Nanobody variants against an acyl-CoA thioesterase from unclassified Sarcina

The target is an acyl-CoA thioesterase, an enzyme that splits acyl-CoA into a fatty acid and free CoA; the chain used may be one domain of the full protein. The binder is a nanobody of 114 residues. Every structure and every binding outcome on this page was computed from models, not measured at the bench.

Target sequence: MIEEEMMLKETVIQKANAFSAYNHIEMTVVKKDYAEVRLELVPESMNFRGTVHGGAYFTMADMCSGIVCRTDGRSYATQHASVEYLRAADGGVLTGRGRVIHRGRTSCVVEVRITTEEDKLVFIGTFQFACIGDKTKMVLPH
Starting nanobody sequence: QVQLQESGGGLVQAGGSLRLSCAASGSNISGYFVGWYRQAPGKQREFVAISDGTEDFYAGSVKGRFTISRDNAKNTVYLQMNSLEPEDTAVYYCNVQSKPVFYWGQGTQVTVSA

Here is the predicted structure of the unmutated complex.
């Protein structure tokens, strides 16, 4: 029930986030302090070497971490991210899984791990957010 | 449900070595991702090492000095820490993950004196 409400609220926010859709990233799970996103790789996801662009990993992780931090209903802005590019990938579907590692009065830290369909790690990112308001404000698309 | 208990922390001089252990109970972790994180005072928890079962990965600051391993018969994860530096001083946390479910240990203090 509360998880369904989180998914619905986040769906409205993601309608305003055309960048995620442009990158073929979709939200698949949302619950308190946790989210999953999915990226179906396309040729445009690749760098000049034919492997997944580092920016595709980062965009996937950034989206996922934002979803996770907002699961307490508050408003956030990204302050810092530290990322590790662990392994190349060249096709299929990526799964990003984000979870809170610290939630405080004024901050939230989220880790996102990205894996291949074979459960091999390709990316870890740690995202630090500042709380900038007591409620997430929706900006509806026109 | 998995429970994790770290041990092997302590005080060591710069250049020294320590081996951290993380004993798991409640479930066999042989199919899990296993990892080590650390948190220095006033800083956020940071990645140190992780293994997805086929490869091991390390933060740049510890690569070549630290080695993650596991002993499936003992249901235990290890972190061998060599050439320790004062900047390695932190509480070290063990982490294991089975997809959406993950577990943390309570941490073990490592202090490296100059």
């Amino acid at each position: 029930m509360i998880e369904e409400e989180m998914m619905l609220k986040e769906t409205v926010i993601q309608k305003a986030n055309a960048f995620s859709a442009y990158n073929h990233i979709e939200m698949t799970v949302v619950k308190k302090d946790y989210a999953e996103v999915r990226l179906e790789l396309v040729p445009e996801s690749m760098n000049f070497r034919g492997t997944v662009h580092g920016g595709a990993y980062f965009t996937m992780a950034d989206m996922c971490s934002g979803i996770v931090c907002r699961t307490d209903g508050r408003s956030y802005a990204t302050q810092h991210a530290s990322v590790e590019y662990l392994r190349a990938a060249d096709g299929g579907v990526l799964t990003g899984r984000g979870r809170v590692i610290h939630r405080g009065r004024t901050s939230c830290v989220v880790e996102v791990r990205i894996t291949t369909e074979e459960d091999k790690l390709v990316f870890i990112g740690t995202f630090q957010f500042a709380c900038i308001g007591d409620k997430t404000k929706m900006v509806l698309p026109h | 449900q998995v429970q994790l208990q770290e041990s092997g922390g302590g005080l060591v001089q710069a250049g020294g070595s320590l081996r951290l252990s993380c004993a798991a109970s409640g479930s066999n972790i042989s199919g899990y991702f296993v990892g080590w994180y650390r948190q220095a005072p006033g800083k956020q928890r940071e990645f140190v090492a992780i293994s997805d079962g086929t490869e091991d990965f390390y933060a740049g600051s510890v690569k070549g000095r630290f080695t993650i391993s596991r002993d499936n018969a003992k249901n235990t994860v290890y972190l061998q820490m060599n050439s320790l530096e004062p900047e390695d001083t932190a509480v070290y946390y063990c982490n294991v993950q089975s997809k959406p479910v993950f577990y943390w240990g309570q941490g073990t203090q490592v202090t490296v004196s100059a």

Numbering is sequential along each chain, not an antibody scheme. In the starting model, the nanobody sat across several target strands and two loops. Its CDR2 faced the loops: Asp52 and Glu55 formed salt bridges with the target's Arg87, Thr54 hydrogen-bonded to target Arg87 and Lys120, and Ile50 lay against target Leu121 and Ile124. In CDR1, Phe33 covered target Thr115 and Leu121.

CDR3 faced a strand surface rich in arginine. There, Asn95 and Gln97 hydrogen-bonded to target Arg113, Lys99 paired with target Asp119, Pro100 touched target Tyr34, and Phe102 lay on target Arg99. Framework residues Tyr37, Gln44, Phe47 and Trp104 filled in the edge. This design was the first parent.

1. The first variant carried P100L in CDR3. Pro100 had rested against the target's Tyr34. The variant was much less likely to bind, by the model, and the parent was kept. No reliable placement came out, so there were no new contacts to read. One possible reason is that leucine lacks the rigid ring with which proline restrains a loop.

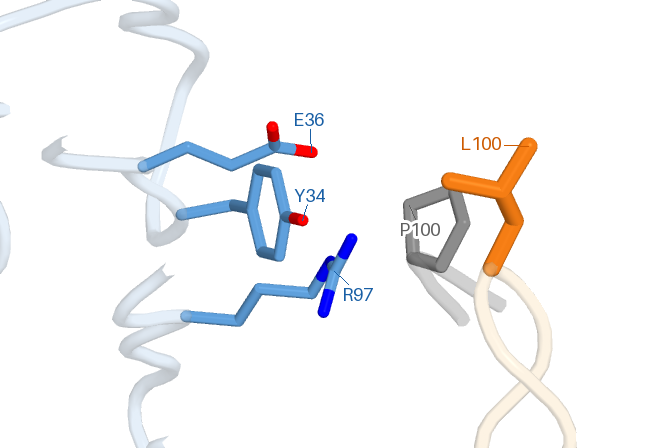
P100L, with the old side chain in gray, the new one in orange and the target's Tyr34, Glu36 and Arg97 in blue. The close-ups each come from a single predicted structure, whose polar contacts are dashed; the description keeps to bonds found in a majority of the models.

2. This variant combined E55D in CDR2 with F102Y in CDR3. Glu55 had formed a salt bridge with target Arg87, and Phe102 had lain flat of any polar contact against target Arg99. The pair outperformed the parent in silico and became the new parent. Asp55 kept the salt bridge and also touched Arg87 more closely, while Tyr102 reached both Arg99 and Arg113 and hydrogen-bonded to the latter. Tyrosine probably helped by adding a polar hydroxyl to an aromatic ring, but the two changes were not separated.

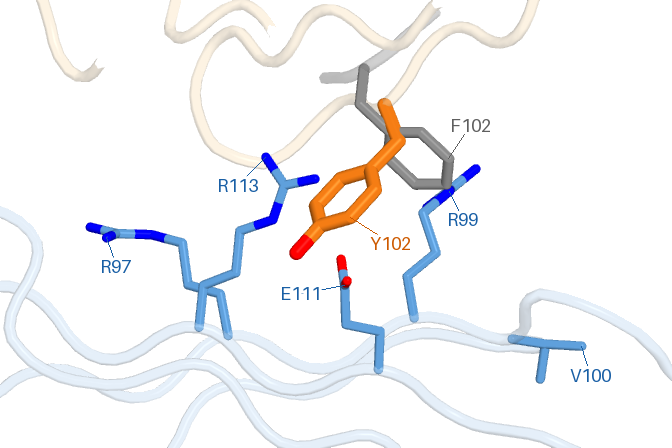
F102Y beside the target's Arg97, Arg99, Val100, Glu111 and Arg113.

3. Next came I50L in CDR2. In the new parent, Ile50 made contact with target Arg113, Leu121 and Ile124. The change was computed to be strongly unfavorable, and the parent stood. The model gave no dependable pose. Leucine is as greasy as isoleucine and the same size, so the difference may lie in where the side chain branches; the contacts alone don't settle it.

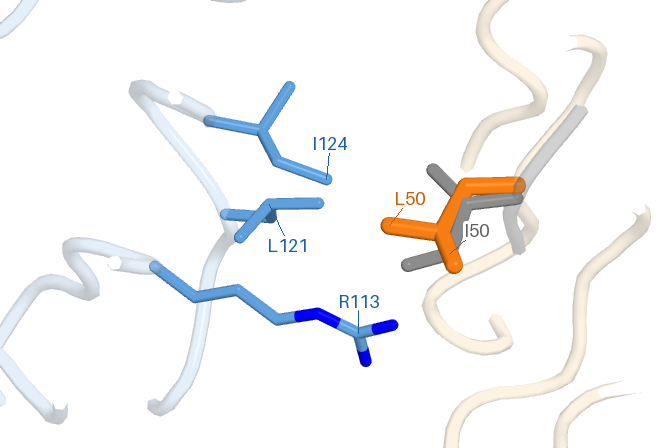
I50L beside the target's Arg113, Leu121 and Ile124.

4. Two changes were made together: F33L in CDR1 and Y102I in CDR3. Phe33 had covered target Thr115 and Leu121; Tyr102 had touched target Arg99 and Arg113, with a hydrogen bond to Arg113. This variant was expected to be a far weaker binder, so the parent was retained. Neither new residue could be placed with confidence. Both changes removed an aromatic ring, and Y102I also removed a polar group, but the result doesn't say which loss mattered more.

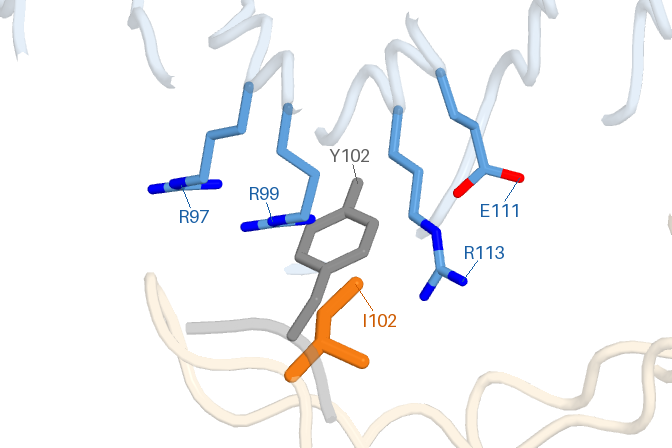
Y102I beside the target's Arg97, Arg99, Glu111 and Arg113.

5. Y102E was tried alone, replacing the tyrosine that touched target Arg99 and Arg113 and hydrogen-bonded to Arg113. It underperformed the parent badly in silico and was not carried forward. No trustworthy arrangement was found for Glu102. An acid might seem welcome among arginines, yet here its charge apparently did not make up for the lost aromatic ring.

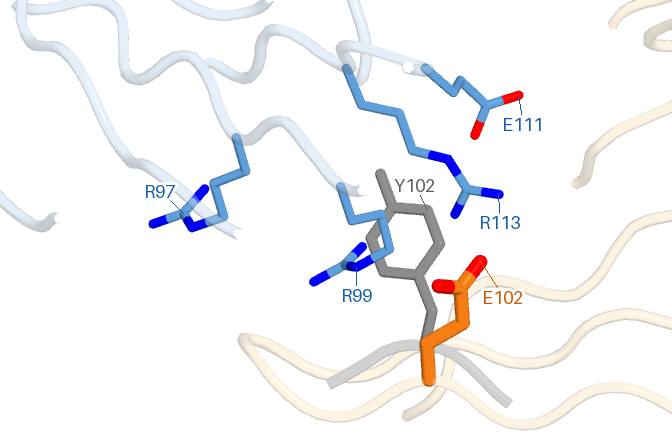
Y102E beside the target's Arg97, Arg99, Glu111 and Arg113.

6. F33T and I50L were combined. Phe33 had rested on target Thr115 and Leu121, and Ile50 on target Arg113, Leu121 and Ile124. By the model, the variant was much less likely to bind, and the parent remained in place. Its pose was too uncertain to interpret. I50L had already been strongly unfavorable by itself, so the added effect of F33T is unknown, though threonine is smaller and more polar than the phenylalanine it replaced.

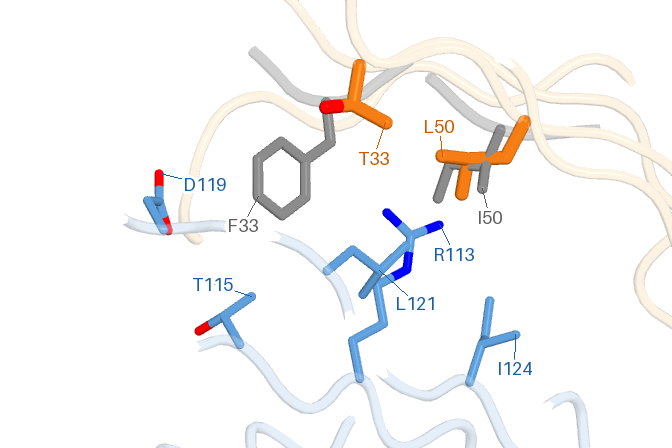
I50L and F33T beside the target's Arg113, Thr115, Asp119, Leu121 and Ile124.

7. T54D changed a CDR2 residue that hydrogen-bonded to target Lys120 and lay against it. The variant was expected to bind about as well as the parent, which was kept. Asp54 formed a salt bridge with Lys120 in place of the earlier contacts. A plausible reading is that the gain in charge pairing roughly offset what threonine had provided.

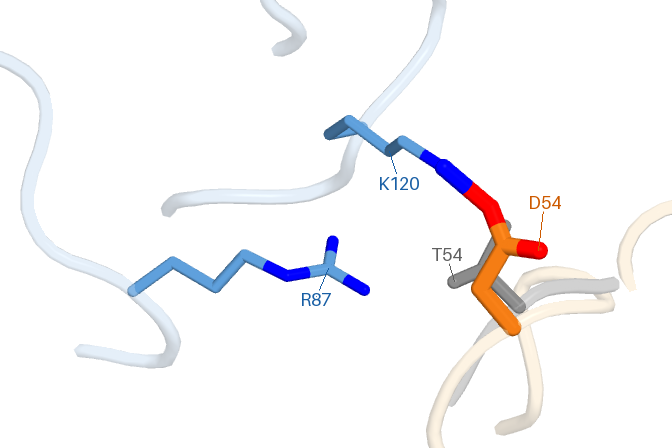
T54D beside the target's Arg87 and Lys120.

8. Here I50L was paired with P100V. Ile50 had touched target Arg113, Leu121 and Ile124, and Pro100 had touched target Tyr34. The combination was computed to be highly unfavorable, leaving the parent unchanged. The interface could not be modelled reliably. I50L alone had fared just as poorly, so this variant says little about valine at position 100.

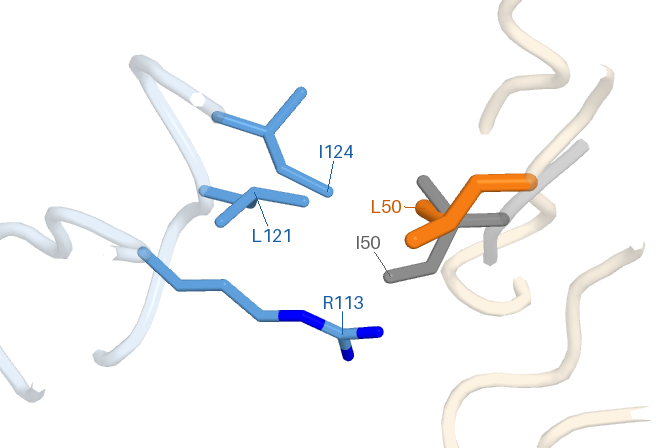
I50L beside the target's Arg113, Leu121 and Ile124.

9. D52Y in CDR2 was joined with P100E in CDR3. Asp52 had held target Arg87 through a salt bridge and Leu121 through a hydrogen bond to its backbone; Pro100 had rested on target Tyr34. In silico, the variant fell far short of the parent and was dropped. No firm pose emerged. Tyrosine has no negative charge to pair with Arg87, which may have contributed, but the two changes cannot be told apart.

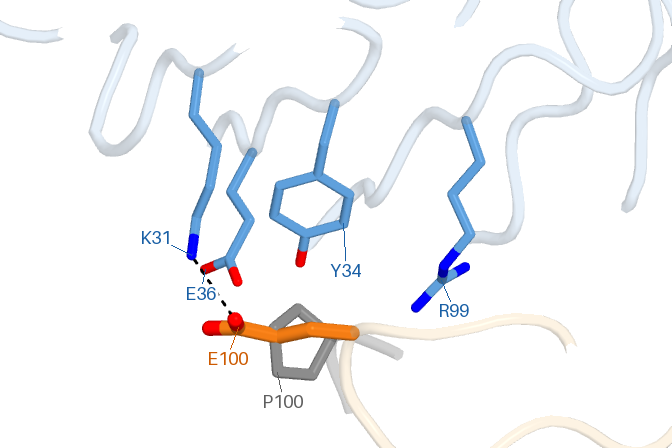
P100E beside the target's Lys31, Tyr34, Glu36 and Arg99.

10. P100W and Y102D changed two nearby CDR3 residues. Pro100 had contacted target Tyr34, and Tyr102 had contacted target Arg99 and Arg113, hydrogen-bonding to Arg113. The variant was expected to be a weaker binder, and the parent stayed. This time a pose could be read: Trp100 only grazed Arg99, and Asp102 touched Arg99 alone. Binder Gln97 gained contact and a hydrogen bond with Arg99, and Gln44 reached target Gln128, but Phe33 lost target Leu121. The small Asp102 probably could not replace tyrosine's reach, though Trp100 may share the blame.

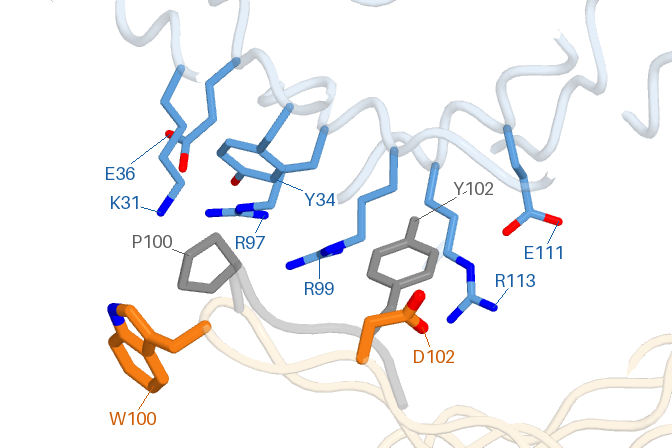
Y102D and P100W beside the target's Lys31, Tyr34, Glu36, Arg97, Arg99, Glu111 and Arg113.

11. F33L was tested by itself, at the CDR1 position that covered target Thr115 and Leu121. The model made it much less likely to bind than the parent, which was retained. No settled pose was available. Leucine is nonpolar too, so the likely loss was the broad aromatic ring. This change alone was enough for a large predicted drop, whatever Y102I had added in the fourth variant.

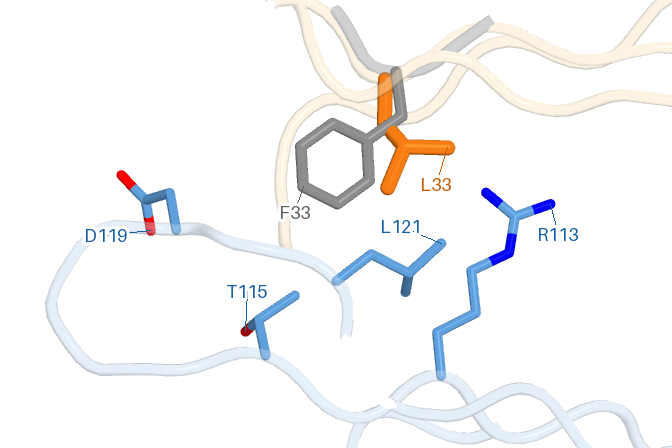
F33L beside the target's Arg113, Thr115, Asp119 and Leu121.

12. Y102R replaced the tyrosine that lay against target Arg99 and Arg113 and hydrogen-bonded to Arg113. It was computed to be strongly unfavorable, and the parent was kept. Arg102 had no dependable placement. The likely reason is charge: another positive side chain was put beside a target surface already crowded with arginines.

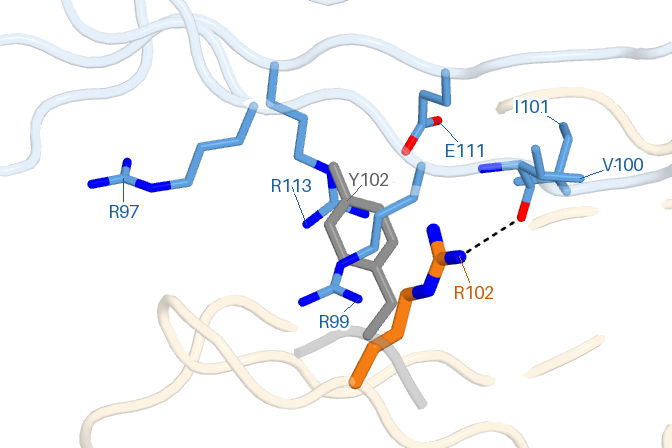
Y102R beside the target's Arg97, Arg99, Val100, Ile101, Glu111 and Arg113.

13. K99P altered a CDR3 lysine that formed a salt bridge with target Asp119 and lay along target Arg97, a neighbor of like charge. The variant was expected to bind far more weakly, so the parent held its place. The model offered no clear pose. Proline cannot carry the positive charge that paired with Asp119, and that loss probably outweighed any relief from crowding Arg97.

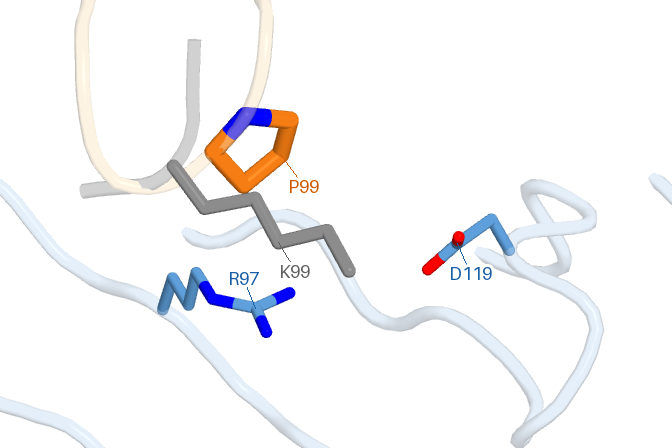
K99P beside the target's Arg97 and Asp119.

14. Q97D changed a CDR3 glutamine that had hydrogen-bonded to target Arg113. The variant outperformed the parent by a wide margin in silico and became the new parent. Asp97 formed salt bridges with both Arg99 and Arg113. Elsewhere, binder Phe57 gained target Leu121, Tyr102 and Trp104 touched target Ile101, and Lys99 was no longer noted as crowding Arg97. The likely reason is the new negative charge, set between two positive side chains.

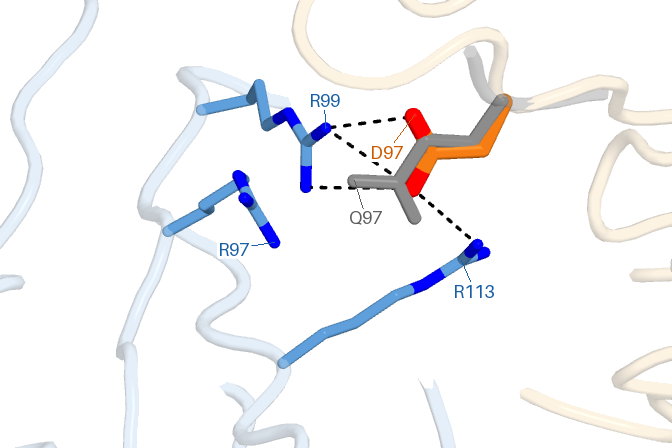
Q97D beside the target's Arg97, Arg99 and Arg113.

15. N95S and P100V were made together in CDR3. Asn95 had hydrogen-bonded to target Arg113; Pro100 had rested on target Tyr34, with its backbone hydrogen-bonded to Arg99. The variant was much less likely to bind, by the model, and was not adopted. Ser95 had only slight contact with Arg113, and Val100 only slight contact with Arg99. Binder Ile50 lost Arg113, Lys99 lost Arg97, and Phe57 traded Leu121 for Arg87. Serine's shorter side chain may have cost the hydrogen bond, but the two changes were not separated.

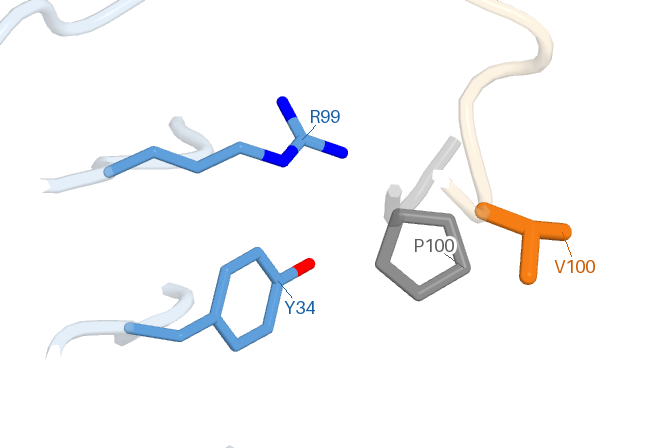
P100V beside the target's Tyr34 and Arg99.

16. D52G and P100T were combined. Asp52 had paired with target Arg87 and hydrogen-bonded to the backbone of Leu121; Pro100 had contacted target Tyr34 and, through its backbone, Arg99. The result was computed to be highly unfavorable, and the parent stood. No reliable pose was found. Glycine has no side chain to pair with Arg87, a probable loss, although P100T may also have contributed.

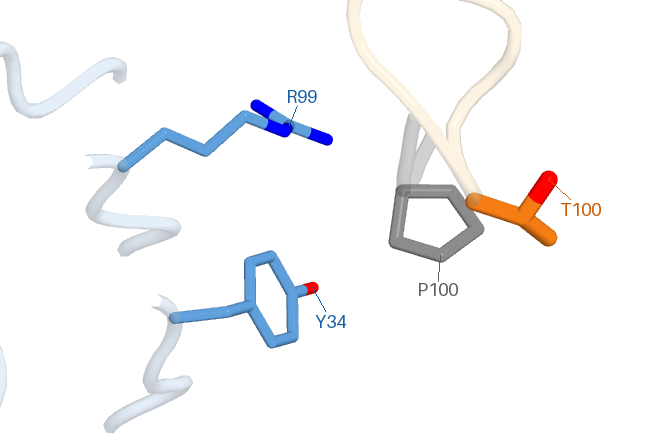
P100T beside the target's Tyr34 and Arg99.

The best design overall was the fourteenth variant, which carried E55D, F102Y and Q97D relative to the start and was expected to be a much stronger binder than it.

Final nanobody sequence: QVQLQESGGGLVQAGGSLRLSCAASGSNISGYFVGWYRQAPGKQREFVAISDGTDDFYAGSVKGRFTISRDNAKNTVYLQMNSLEPEDTAVYYCNVDSKPVYYWGQGTQVTVSA

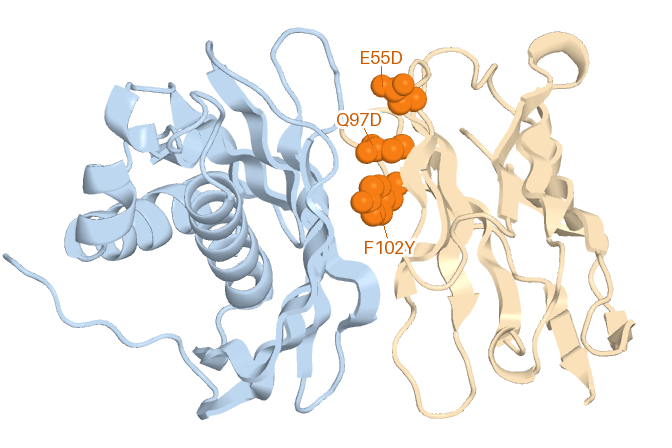
The whole final complex, with the target in pale blue, the binder in pale orange and the side chains that differ from the start as orange spheres.

What this target wants from a binder

The predictions favor negative charge where the target's arginines cluster, but only at the right positions. Binder position 97 is the clearest case: an acid there bridged Arg99 and Arg113, and this single change brought a large predicted gain. Position 102 instead favored tyrosine, an aromatic ring with a polar end. Glutamate and arginine each failed there alone, while isoleucine and aspartate did poorly in company with other changes. The step from phenylalanine to tyrosine came with E55D, so its own share is unknown.

Around the target's Leu121, the predictions favor keeping Phe33 and Ile50. Even leucine, a mild swap by most standards, was strongly unfavorable at either position. Lys99 is best kept for its pairing with Asp119; proline was the only replacement tried.

Pro100 also looks worth keeping. Leucine failed there alone, and valine, glutamate, tryptophan and threonine all appeared in losing combinations. Acids at 52 and 55 suit target Arg87, though replacements of Asp52 were never tested alone, nor was the exchange of glutamate for aspartate at 55. Asn95 likewise was changed only alongside Pro100. Position 54 seems tolerant, since threonine and aspartate both found a way to engage Lys120.

The things to avoid are added positive charge at 102, loss of the ring at 33, and casual swaps between similar greasy residues at 50.